# A nanobody against the sheet of a DUF503 protein

This site asks a binder to cover exposed hydrocarbon while accommodating the charged side chains and backbone groups that lie among it. The target is a DUF503 domain-containing protein from Gammaproteobacteria, and the surface is mostly β-strand, with leucine, isoleucine and valine interspersed with glutamate. All structures and binding outcomes here are computed, and none is measured.

Target sequence: MSDHTFCMTLLIIELLIPHAQSLKDKRSGLRGLKDRIRSRFNASVAEVGYQDKWQRSVLAVSLVSSDKRQLESNVARIRRLCAEATDLEIVSIAQEWL

Starting nanobody: QVQLVESGGGLVQPGGSLRLSCAASGFTFSESVLTWVRQAPGKGPEWIATISQRGYTFYDDSTKGRFTISRDNAKNTLYLQMTSLKPEDTALYYCAKYEIVLRNLKIGRKMYRGPGTQVTVSS

Computed backbone of the complex, before any changes:
């Protein structure tokens, strides 16, 4: 039973969506990023802040694995994915190990 | 440690112009979202403008068209160009950097700011 271990981490990502002119535009601008995070990293993603604002968002992203190095690599990849998104900009990212 | 130091304030007549500067150190300036805030005596803080790392700008309606936020990443300096100044613009102006903090599954925000620079618009 000692071989059954796991790690979990939580990212909180604050975003700007400069070109959004409605909540519909905001949802459209976020959809690609959220879907890629979910599918590429097998993560859960939810908007947890600024749900009523057009140009701001806070996302929560949770990841689980038996391999901490894999989670560290995935977190770095998520940071890069967010930084490379052309229609979004990162204000800050916070991380906590669970 | 994050340090922000504002300068360029002073006394100016109505209709005049000023350029405020904010010297930054202790963080990667080019990757940061930065903000100007002002506070008049007896009033709460008032957000003025924000600039993203790629240079997208966001303004409060009351100063839109009169104030321009900009950044010089080579000099680690944030600017606020103010024109058509009114007595209502009299306030302490400071630059700020906000960070999300996460502890025990609680989301908070930490503000780093400088001491501010006084702008006084008076005839």

Numbering is sequential along each chain, with no antibody scheme applied. In the starting model, the binder's CDR2 gathers around target Glu89 and the loop bearing Pro18 and His19, while CDR1 contributes Val33. CDR3 makes backbone hydrogen bonds to target Ser92 and Glu96 and lays side chains over target Ile12. Each trial alters the incumbent, the best design so far.

## The CDR3 tip and the CDR1 contact

Trial 1 puts histidine in place of Arg103 and asparagine in place of Leu105, both in CDR3. The predicted interaction suffers. Arg103 only grazes target Glu96, but Leu105 makes a backbone hydrogen bond to it and rests against target Leu98. Neither replacement holds a steady contact, and binder Gln53, Arg54 and Asn104 also lose hydrogen bonds. This trial alone cannot divide the blame.

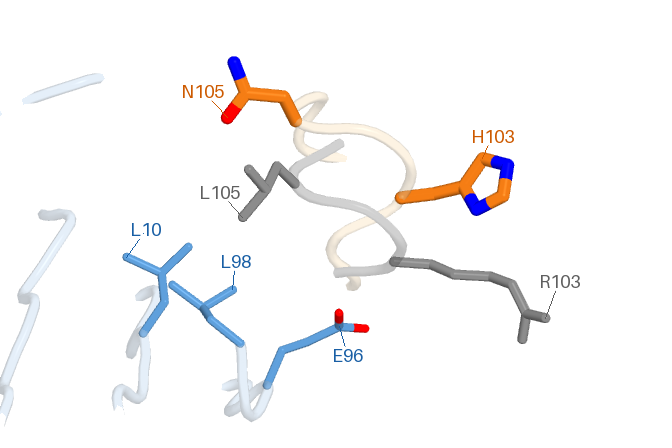
Histidine in place of Arg103 and asparagine in place of Leu105, with old side chains gray, new ones orange, and target Leu10, Glu96 and Leu98 blue. Throughout, dashed lines are the polar contacts of just the one model drawn; the description keeps to bonds found in a majority of the models.

Trial 2, isoleucine in place of Val33 in CDR1, should come out behind the incumbent. Valine sits against target Leu16 and Val91, whereas the isoleucine variant cannot be placed reliably. Both are greasy and β-branched, so limited room is a plausible cause.

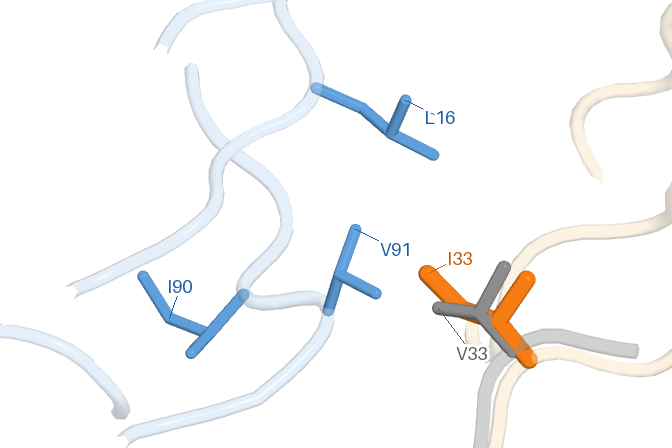
Isoleucine in place of Val33, with target Leu16, Ile90 and Val91.

With phenylalanine in place of Val33 in trial 3, predicted binding is weaker. Again no dependable arrangement emerges, consistent with a space beside target Leu16 and Val91 that suits valine better than anything bulkier.

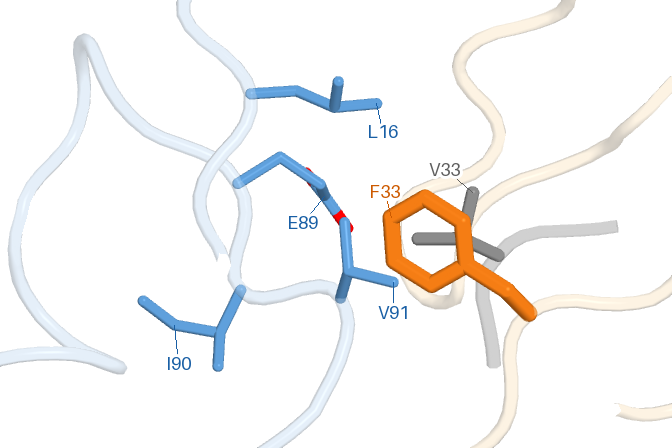
Phenylalanine in place of Val33, with target Leu16, Glu89, Ile90 and Val91.

Trial 4 puts isoleucine in place of Leu102 and arginine in place of Asn104 in CDR3. The modelled interaction suffers. Ile102 keeps leucine's contacts with target Leu10, Ile12 and Glu96 and adds Ala94 and Gln95. However, binder positions 104 and 105 both lose their backbone hydrogen bonds to target Glu96, which may outweigh the broader packing.

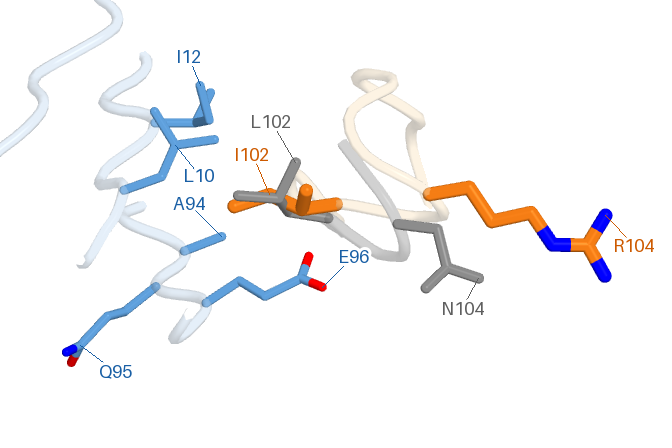
Isoleucine in place of Leu102 and arginine in place of Asn104, with target Leu10, Ile12 and Glu96.

## CDR3 across the sheet

Trial 5, arginine in place of Ile100, is expected to fall far behind the incumbent. Isoleucine covers target Ile12, Glu14 and Val58 while its backbone bonds to Ser92. The arginine variant has no trustworthy placement. Despite the nearby glutamate, a long charged side chain probably fits poorly on this largely nonpolar patch.

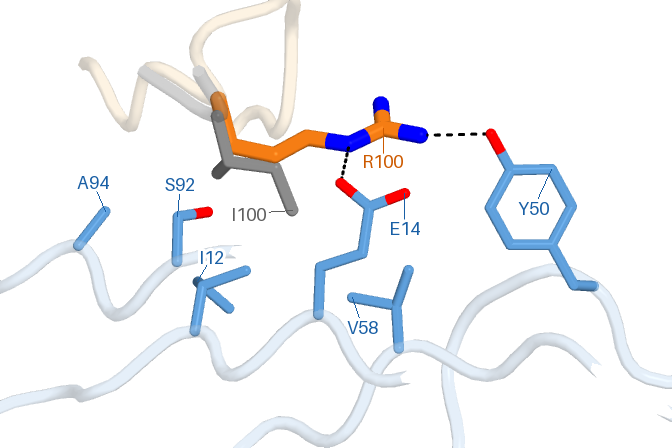
Arginine in place of Ile100, with target Ile12, Glu14, Val58 and Ser92.

With phenylalanine in place of Tyr98 in trial 6, computed binding is stronger, and this variant becomes the incumbent. The change removes only a hydroxyl, and either ring merely brushes target Val91. The contacts do not explain the gain.

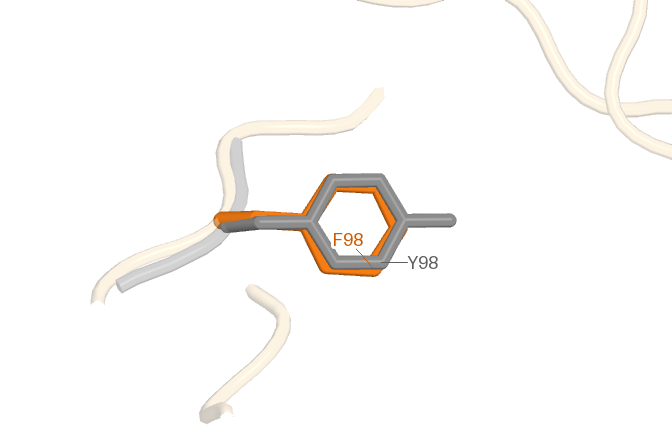
Phenylalanine in place of Tyr98, with no target residue near enough to be drawn.

Trial 7 puts tryptophan in place of Phe98, and the predicted interaction suffers. The larger ring settles against target Val91, which phenylalanine hardly reaches. Closer contact is evidently not enough, and the bulk may carry a cost within the binder itself.

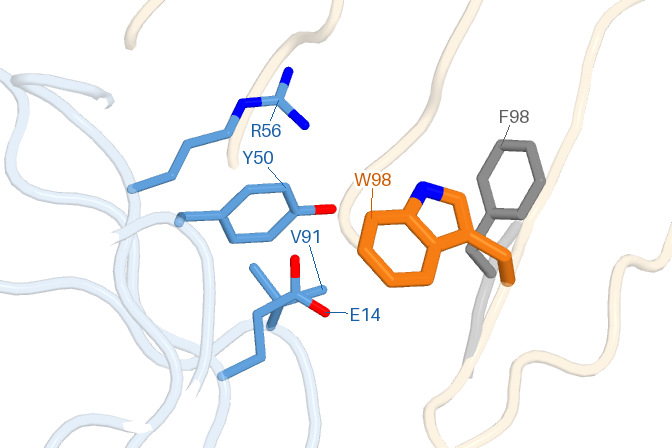
Tryptophan in place of Phe98, with target Glu14, Tyr50, Arg56 and Val91.

Trial 8, histidine in place of Ile100, should finish far behind the incumbent. The model cannot seat this variant with confidence. As with arginine, the likely trouble is a polar group where isoleucine offers hydrocarbon to target Ile12 and Val58.

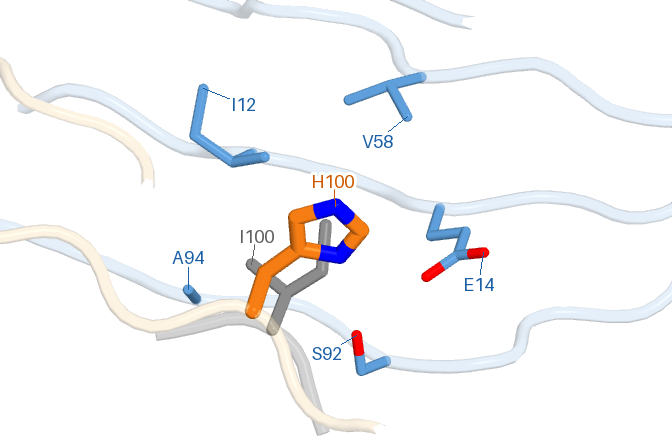
Histidine in place of Ile100, with target Ile12, Glu14, Val58 and Ser92.

With tyrosine in place of Arg109 in trial 9, predicted binding is about the same, so the incumbent stays. Arginine forms a salt bridge with target Glu14 and a hydrogen bond to Tyr50, but lies near the like charge of target Arg56. Tyrosine simply leans on Glu14. Losing an attraction and a repulsion together may roughly cancel.

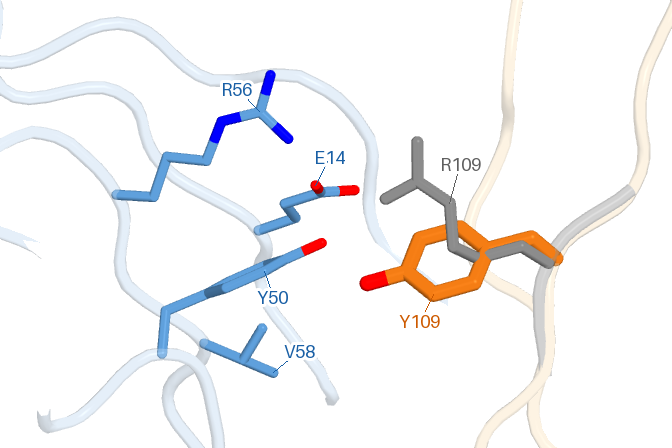
Tyrosine in place of Arg109, with target Glu14, Tyr50, Arg56 and Val58.

Trial 10 puts valine in place of both Leu102 and Arg103. The modelled interaction is essentially unaffected, and neither change is kept. Val102 retains target Ile12 and Glu96 but gives up Leu10 and Gln95, while position 103 stays marginal. Binder Ile100 trades contact with target Glu14 for Ser92 and Ile93, so packing seems mainly redistributed.

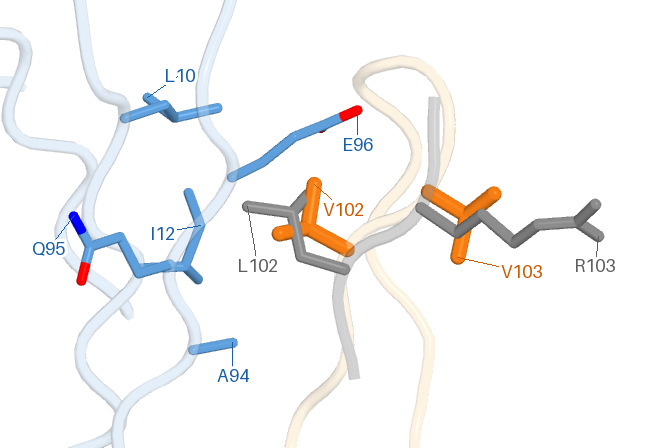
Valine in place of Leu102 and Arg103, with target Leu10, Ile12, Gln95 and Glu96.

## CDR2 and the neighbouring hydrophobic contacts

Trial 11, leucine in place of Val33 in CDR1 and tyrosine in place of Ser52 in CDR2, is expected to land far behind the incumbent. Valine meets target Leu16 and Val91, and serine hydrogen-bonds to Glu89. Enlarging both leaves no reliable model of the complex. Crowding is plausible, though neither change is isolated.

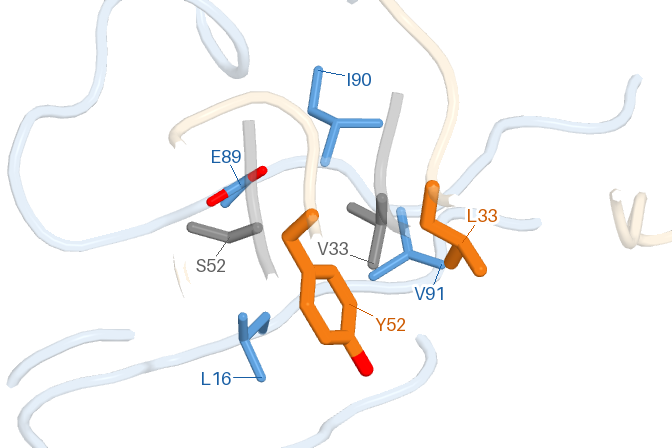
Leucine in place of Val33 and tyrosine in place of Ser52, with target Leu16, Glu89 and Val91.

With lysine in place of Tyr56 in CDR2 and tryptophan in place of Leu102 in CDR3, computed binding in trial 12 is much weaker. Tyr56 lies against target Pro18, His19 and Glu89 and hydrogen-bonds to His19, while Leu102 covers the sheet around target Ile12. The variant's placement is uncertain, and either the lost ring or the added bulk could be responsible.

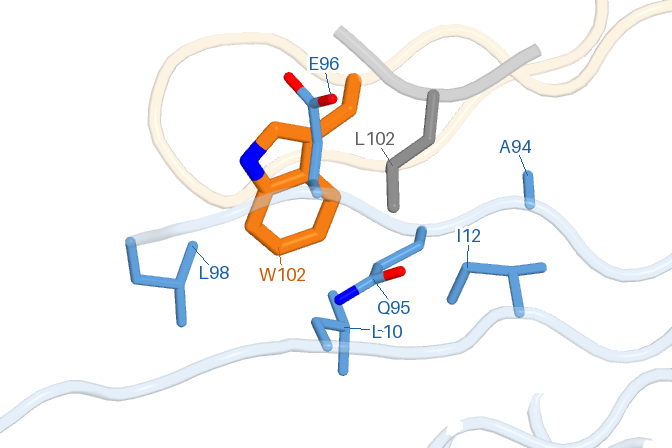
Tryptophan in place of Leu102, with target Leu10, Ile12, Gln95 and Glu96.

Trial 13 puts leucine in place of Gly55 in CDR2 and valine in place of Ile100 in CDR3. The predicted interaction benefits, and both changes carry forward. Position 55 has no lasting target contact before or after. Val100 keeps the backbone bond to target Ser92, leaves Val58 and now nestles against Ser92, Ile93 and Ala94; binder Glu99 also reaches Ser92. The shorter side chain may let CDR3 lie closer to that strand, although Leu55 could contribute indirectly.

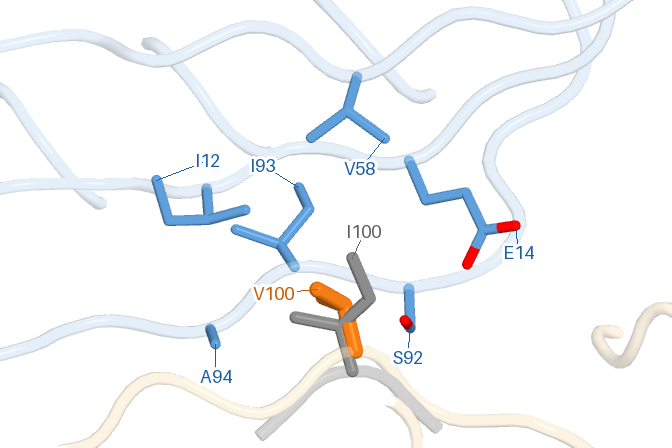
Valine in place of Ile100, with target Ile12, Val58, Ser92, Ile93 and Ala94.

Trial 14, valine in place of Leu102, should come out ahead of the incumbent, and so replaces it. Valine keeps target Ile12 and exchanges Leu10 and Glu96 for Ala94. The same change in trial 10, alongside Val103 and before Leu55 and Val100, brought no net gain. A compact side chain therefore seems to help here only in the right surroundings.

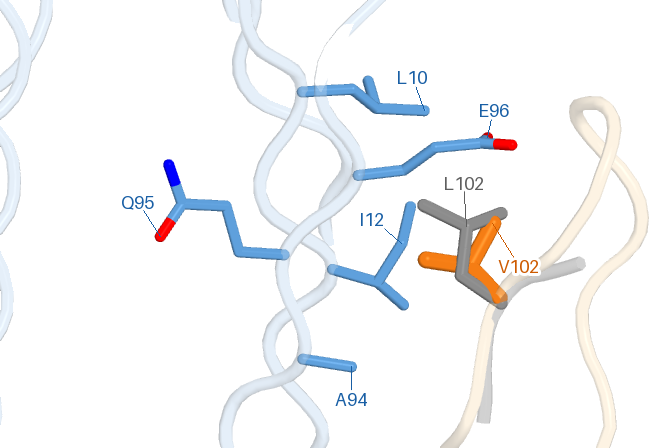
Valine in place of Leu102, with target Leu10, Ile12, Ala94 and Glu96.

## Along the strand from target Glu89 to Glu96

With asparagine in place of Leu105 in CDR3, predicted binding in trial 15 is weaker. The backbone bond to target Glu96 and the contact with Leu98 both disappear, and binder Val102 loses target Ala94. This isolates a change from trial 1 and suggests that leucine's nonpolar contact helps hold the loop in position.

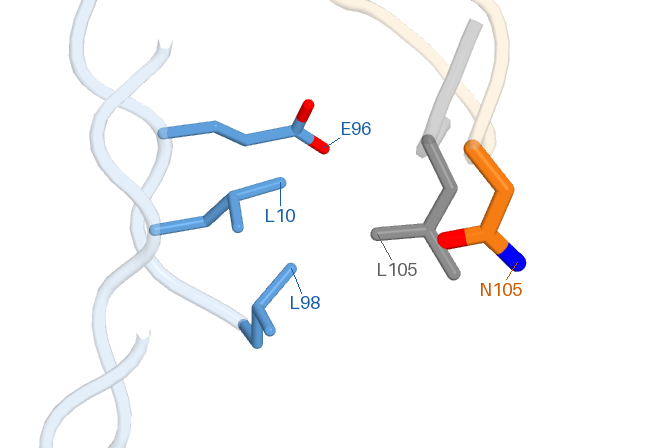
Asparagine in place of Leu105, with target Leu10, Glu96 and Leu98.

Trial 16 puts aspartate in place of Arg54 in CDR2 and asparagine in place of Val100 in CDR3. The modelled interaction suffers badly. Arginine hydrogen-bonds to the backbone of target Ala83, Ala85 and Leu88 and forms a salt bridge with Glu89; aspartate loses these and sets a negative charge beside that glutamate. Asn100 gains hydrogen bonds to target Glu14 and Ser92 but abandons valine's packing. Both repulsion and lost nonpolar cover may contribute.

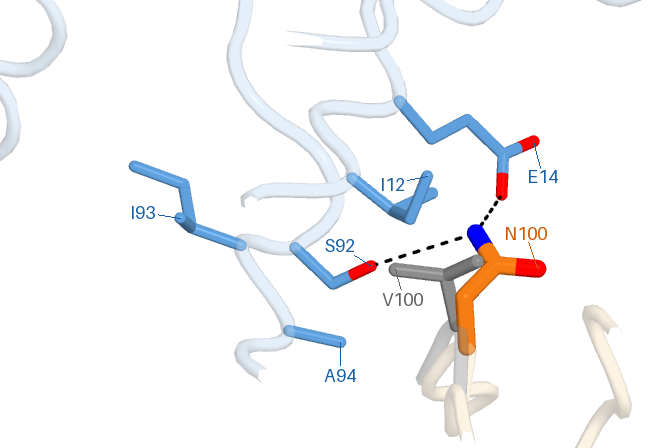
Asparagine in place of Val100, with target Ile12, Glu14, Ser92 and Ala94.

Trial 17, asparagine in place of Arg54, should come out about level with the incumbent, which stays. Asparagine gives up the salt bridge and arginine's bonds to target Ala83, Ala85 and Leu88, and binder Gln53 loses its backbone bond to target Glu89. Yet Asn54 holds that glutamate through both backbone and side chain, so a neutral partner appears sufficient.

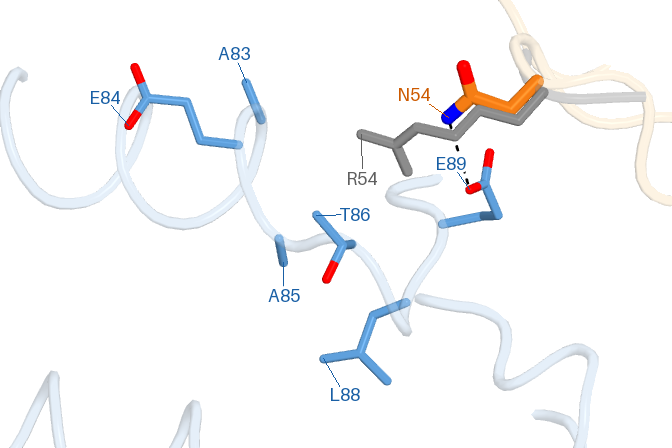
Asparagine in place of Arg54, with target Ala83, Ala85, Leu88 and Glu89.

With histidine in place of Leu105 in trial 18, computed binding is weaker. Histidine only skims target Glu96 and Leu98, without leucine's backbone bond, and binder Val102 again loses target Ala94. Like asparagine, it seems a poor substitute for an aliphatic anchor.

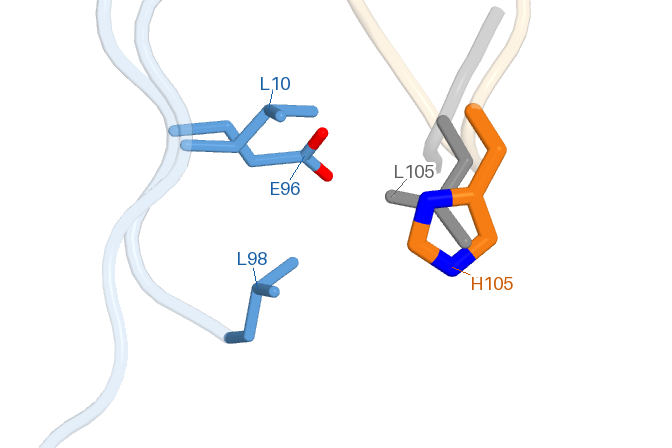
Histidine in place of Leu105, with target Leu10, Glu96 and Leu98.

## The whole interface

The best design in the series is that of trial 14, carrying Leu55, Phe98, Val100 and Val102. It is predicted to bind far better than the start, although confidence in its modelled interface is only moderate.

Final nanobody: QVQLVESGGGLVQPGGSLRLSCAASGFTFSESVLTWVRQAPGKGPEWIATISQRLYTFYDDSTKGRFTISRDNAKNTLYLQMTSLKPEDTALYYCAKFEVVVRNLKIGRKMYRGPGTQVTVSS

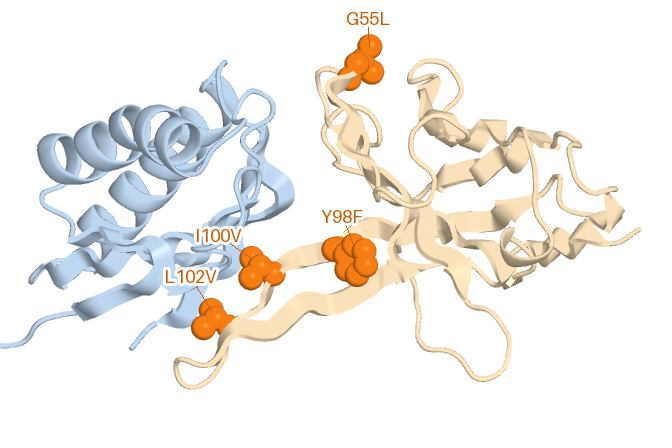
The final complex, with the target pale blue, the binder pale orange and side chains that differ from the start as orange spheres.

The predictions favor a CDR3 that hydrogen-bonds through its backbone to target Ser92 and Glu96 and covers the adjoining sheet with aliphatic side chains. That means valine at binder positions 100 and 102 together, over target Ile12 and Ala94, and leucine at 105 against target Leu98. Phenylalanine is preferred to tyrosine or tryptophan at 98, for reasons the contacts leave open.

Elsewhere, the favored binder keeps a small valine at 33, hydrogen-bonding partners for target Glu89 at 52 and 54, and Tyr56 beside target Pro18 and His19, though 52 and 56 are never varied alone. Salt bridges look negotiable, since asparagine at 54 or tyrosine at 109 does about as well as arginine. The predictions argue against extra bulk at 33, polar or charged side chains at 100, polar ones at 105 and, less certainly, a negative charge facing target Glu89.